# Side-chain swaps in a minibinder against an Acinetobacter substrate-binding domain-containing protein

Target sequence: NLVTMPNCNITNTLRQLSSEHPDVKINISMSTLSDIESKVLDGRLHIGAIPFVTSLSGLDYFDLYEEKTYLYCGNQHPLFCTPNLLSKNDLKRWDAVVPNYNLTTEAIDFHKLINCKATATDREGIAFLILTGNFLGFLPEHYASKWVIDQTITPILNSEIFYSTKICLITKKSKSNNMILNYFLEKINLKIE

Starting binder, 63 residues: MPSSLDDFSLEELNEAMRGLMQLLAGSVIEVEDPDNPRQREVAAALFEAFAEEVRERREASRQ

The site combined hydrophobic helical surfaces of the target, around I10 to L17 and I180 to I188, with a strand running through N27 and S29. The binder laid two helices across it and paired its own short strand with the target's. All structures and binding outcomes here were predicted by computation, and none came from an assay. Each variant was built on the running best, initially the starting binder.

## P2N

Against the running best, the P2N variant tied on predicted affinity and was set aside. In the binder's N-terminal loop, proline had rested against target E186, whereas asparagine only grazed target M179. The proline contact therefore seemed dispensable.

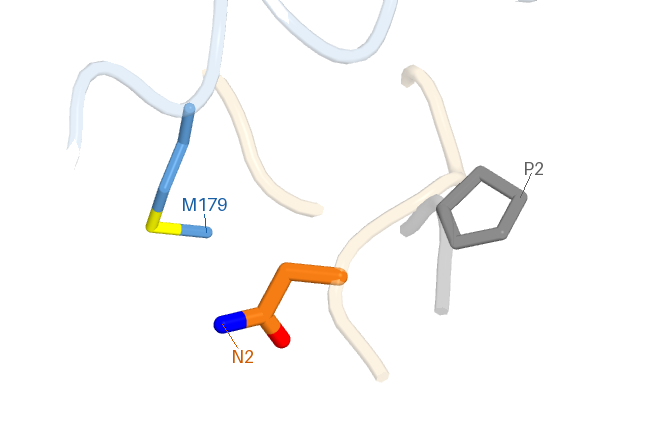
P2N near target M179, with the old binder overlaid on the new pose and, as in every close-up, the old side chain gray, the new one orange and target residues blue. Throughout, dashed lines are the polar contacts of just the one model drawn; only those that persist from model to model count as bonds in the text.

## E15F

E15F yielded a binder predicted to grip the target less firmly than the running best, and was dropped. In the binder's first helix, glutamate had touched target L45 and hydrogen-bonded to both the side chain and backbone of target H46. Phenylalanine still met H46 but could form neither bond, which plausibly explained the loss.

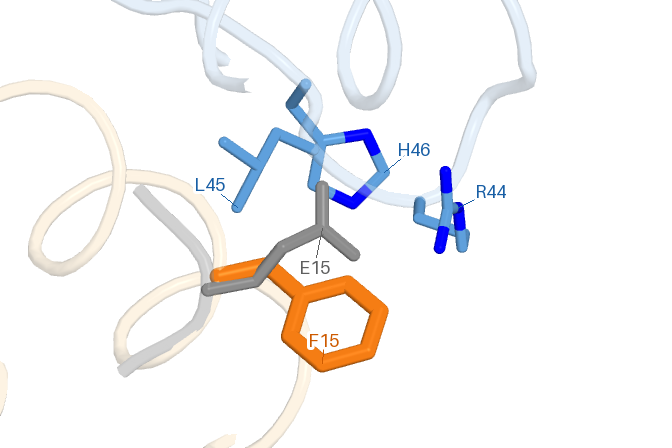
E15F beside target R44, L45 and H46.

## R58S

The computed outcome of R58S was flat for binding, leaving the running best unchanged. Late in the binder's second helix, arginine had hydrogen-bonded to the backbone of target D63, L64 and I188 and lain against several nearby side chains. Serine kept only the bond to L64. The contacts did not explain why so much could be shed without a clear cost.

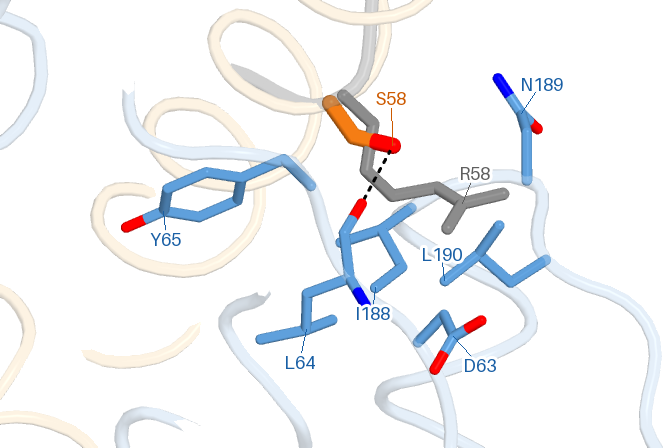
R58S with target D63, L64, Y65 and I188 to L190.

## L23A

The L23A variant was predicted to bind better and became the running best. In the binder's first helix, leucine had reached target L33, A49, I50 and I167, and its backbone had hydrogen-bonded to target R123. Alanine retained only the A49 contact. Leucine may have been crowding this spot, with a small, helix-favoring residue fitting more comfortably.

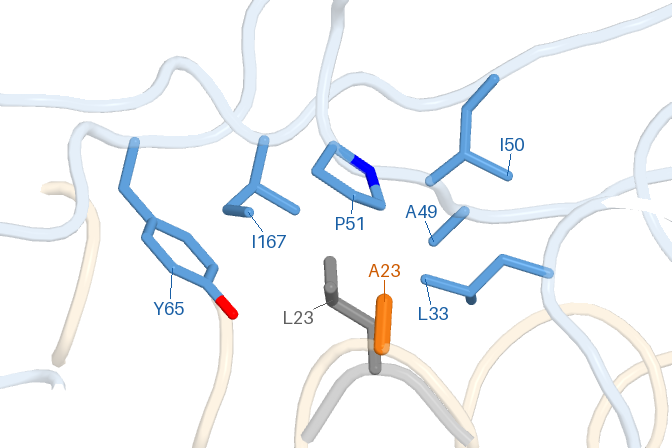
L23A among target L33, A49, I50 and I167.

## F8W

Against the running best, now carrying L23A, the F8W variant lost on predicted affinity and was discarded. Both rings at this binder loop position contacted target M179, I180 and Y183. With tryptophan, however, binder A16 and F47 lost touch with target I180, suggesting that the larger ring disturbed its neighbors' fit.

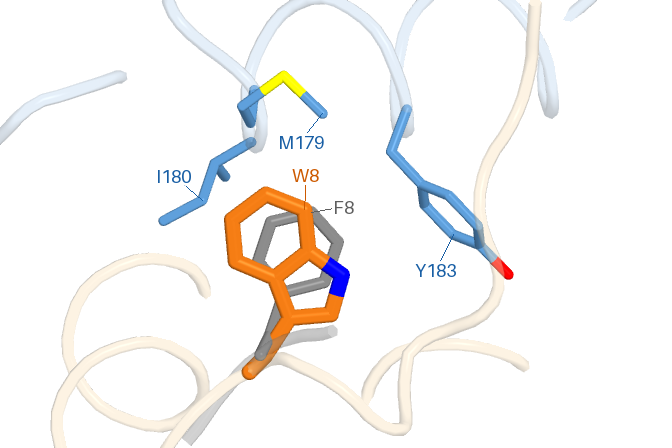
F8W against target M179, I180 and Y183.

## E41A

E41A yielded a binder expected to grip about as firmly as the running best, which stayed in place. This glutamate in the binder's second helix had only brushed target H21, and alanine made no lasting contact. A salt bridge appeared between binder R38 and target D23 without any clear net benefit.

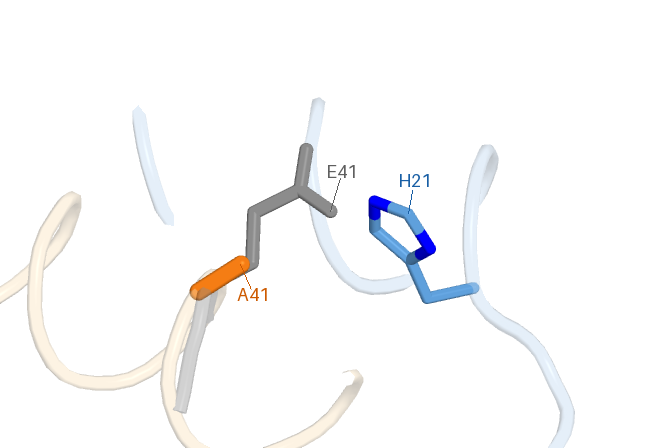
E41A near target H21.

## G19N

The computed outcome of G19N was strongly negative for binding, and the swap was rejected. In the binder's first helix, glycine had formed a backbone hydrogen bond with target A49. Asparagine lost it and leaned on target L45, while binder E15 lost both bonds to target H46. The helix probably passed too close to the target here to accommodate the added side chain.

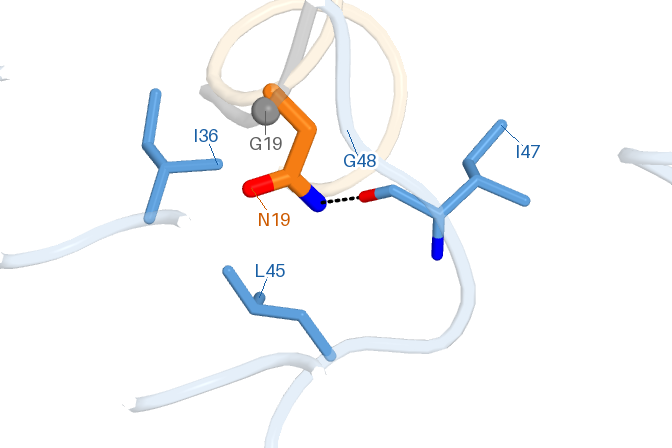
G19N with target I36, L45, I47 and G48.

## E41L

The E41L variant was predicted to bind about as well as the running best and was not kept. Like alanine before it, leucine gave up the faint contact with target H21 and found no steady replacement. Binder position 41 appeared too peripheral for added hydrophobicity to matter.

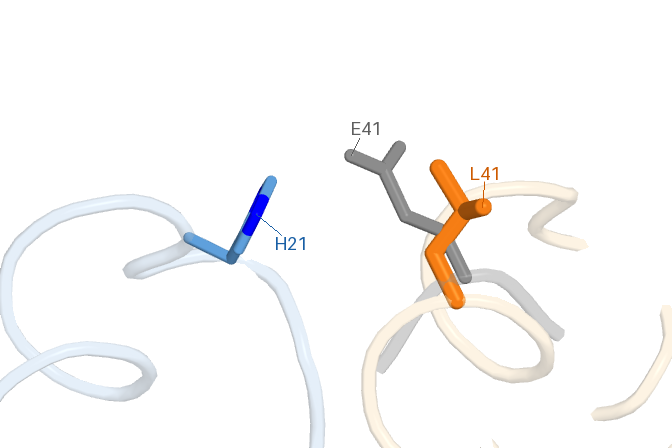
E41L near target H21.

## V28A

Against the running best, the V28A variant tied on modelled affinity and was not adopted. Valine and alanine in the binder's strand made the same backbone hydrogen bond with target S29. Strand pairing uses main-chain atoms, which likely explained the tolerance for a shorter side chain.

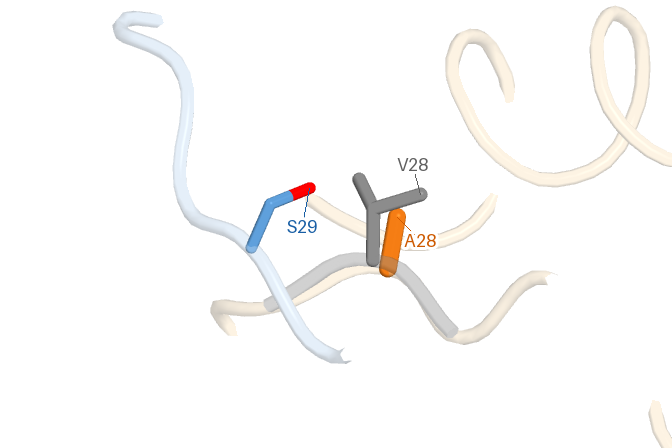
V28A alongside target S29.

## A49I

A49I yielded a binder predicted to hold the target less firmly than the running best, and was dropped. In the binder's second helix, alanine had sat against target N9 and T13, and isoleucine also reached target I10. Yet binder F50 lost I10, and binder E53 lost its hydrogen bonds to N9. The branched side chain apparently gained its contact at the expense of more useful ones.

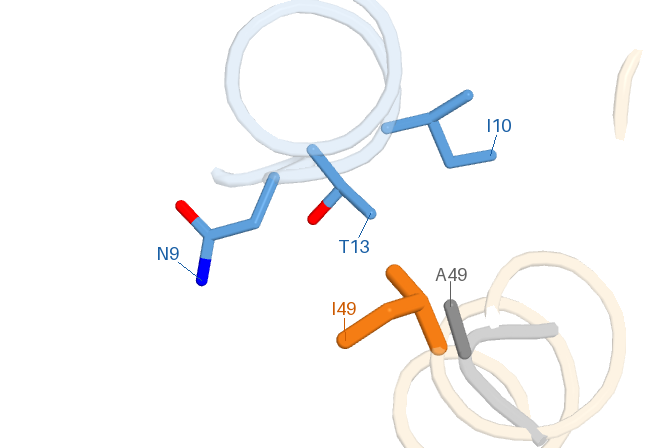
A49I against target N9, I10 and T13.

## V42A

The computed outcome of V42A was neutral for binding, so the running best stood. Valine in the binder's second helix had touched target L17, H21 and V24. Alanine still reached L17 and V24, perhaps preserving enough of this hydrophobic patch.

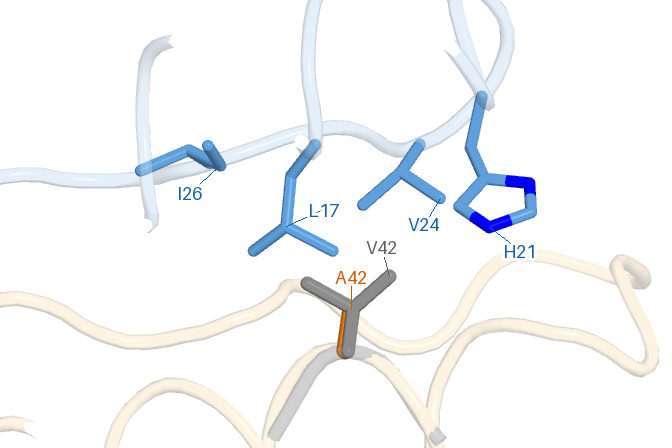
V42A with target L17, H21, V24 and I26.

## A16F

The A16F variant was predicted to bind better and, with L23A retained, became the running best. In the binder's first helix, alanine had reached only target I180, whereas phenylalanine contacted target I180, L181 and F184, probably filling spare hydrophobic space. Binder L13 also gained target I180, and binder A23 gained target I47 and G48.

The gain came although binder G19 and E15 lost their bonds to the backbone of target A49 and H46, respectively. Those bonds were thus apparently not essential, which favored crowding as the explanation for G19N.

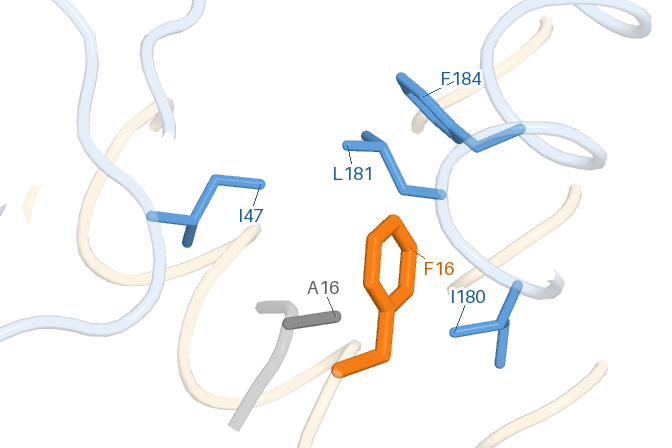
A16F among target I47, I180, L181 and F184.

## L24M

Against the running best, now A16F/L23A, the L24M variant lost on predicted affinity and was set aside. Leucine at the end of the binder's first helix had nestled against target L2, but methionine only skimmed target A49. The more flexible chain seemingly failed to hold that hydrophobic contact.

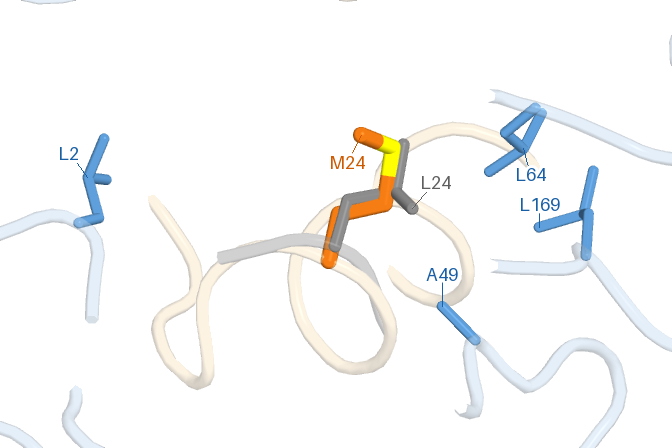
L24M with target L2, A49, L64 and L169.

## F50L

F50L yielded a binder predicted to grip far less firmly than the running best, and was rejected. In the binder's second helix, phenylalanine had spanned target L2 and I10, while leucine reached only I10. Binder A23 also lost target I47. The broad ring was probably needed to fill this hydrophobic space.

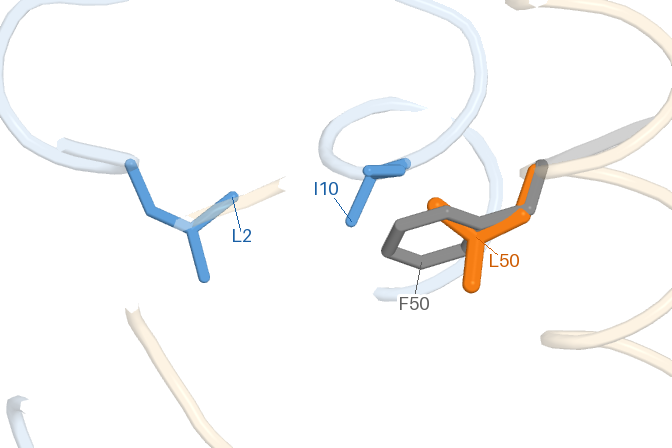
F50L beside target L2 and I10.

## A23P

The computed outcome of A23P was strongly negative for binding, and alanine was retained. Alanine had fitted against target I47, G48 and A49. Proline kept A49 and, like the original leucine, contacted target I167 and R123. Further along, binder G26 lost its backbone bond to target S31, and binder I29 and V31 lost target L14 and V24, respectively. Proline's rigid ring and missing amide hydrogen may have distorted the first helix and shifted the following strand.

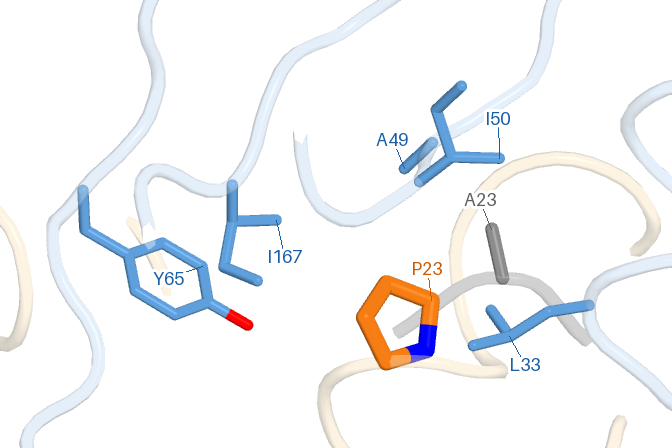
A23P near target L33, A49, I50 and I167, with the old binder overlaid on the new pose.

## The final design and the target's preferences

The best design overall was A16F/L23A, with a confidently modelled interface and far better predicted binding than the starting binder.

Final sequence: MPSSLDDFSLEELNEFMRGLMQALAGSVIEVEDPDNPRQREVAAALFEAFAEEVRERREASRQ

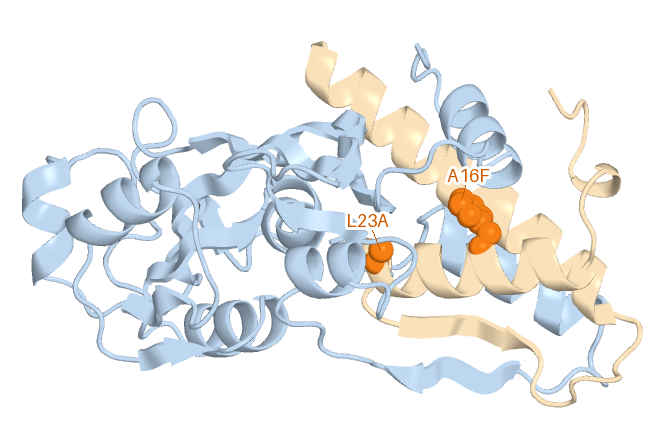
The final complex, with the target pale blue, the binder pale orange and the side chains changed by A16F/L23A as orange spheres.

The predictions favored hydrophobic side chains sized to each part of the site. On the binder, that meant phenylalanine at 16 against target I180, L181 and F184, phenylalanine at 50 across target L2 and I10, and leucine at 24 against target L2. Phenylalanine also suited binder position 8 better than tryptophan.

Where the binder's helices appeared to run close to the target, the predictions favored small residues: glycine at 19 and alanine at 23 and 49. They also favored glutamate at 15, able to hydrogen-bond with target H46. The binder's strand remained paired with the target's, while binder positions 2, 28, 41, 42 and 58 tolerated the swaps tried.

The changes to avoid, by these predictions, were added bulk at binder positions 8, 19 and 49, leucine or especially proline at 23, methionine at 24, and the loss of either the polar group at 15 or the ring at 50.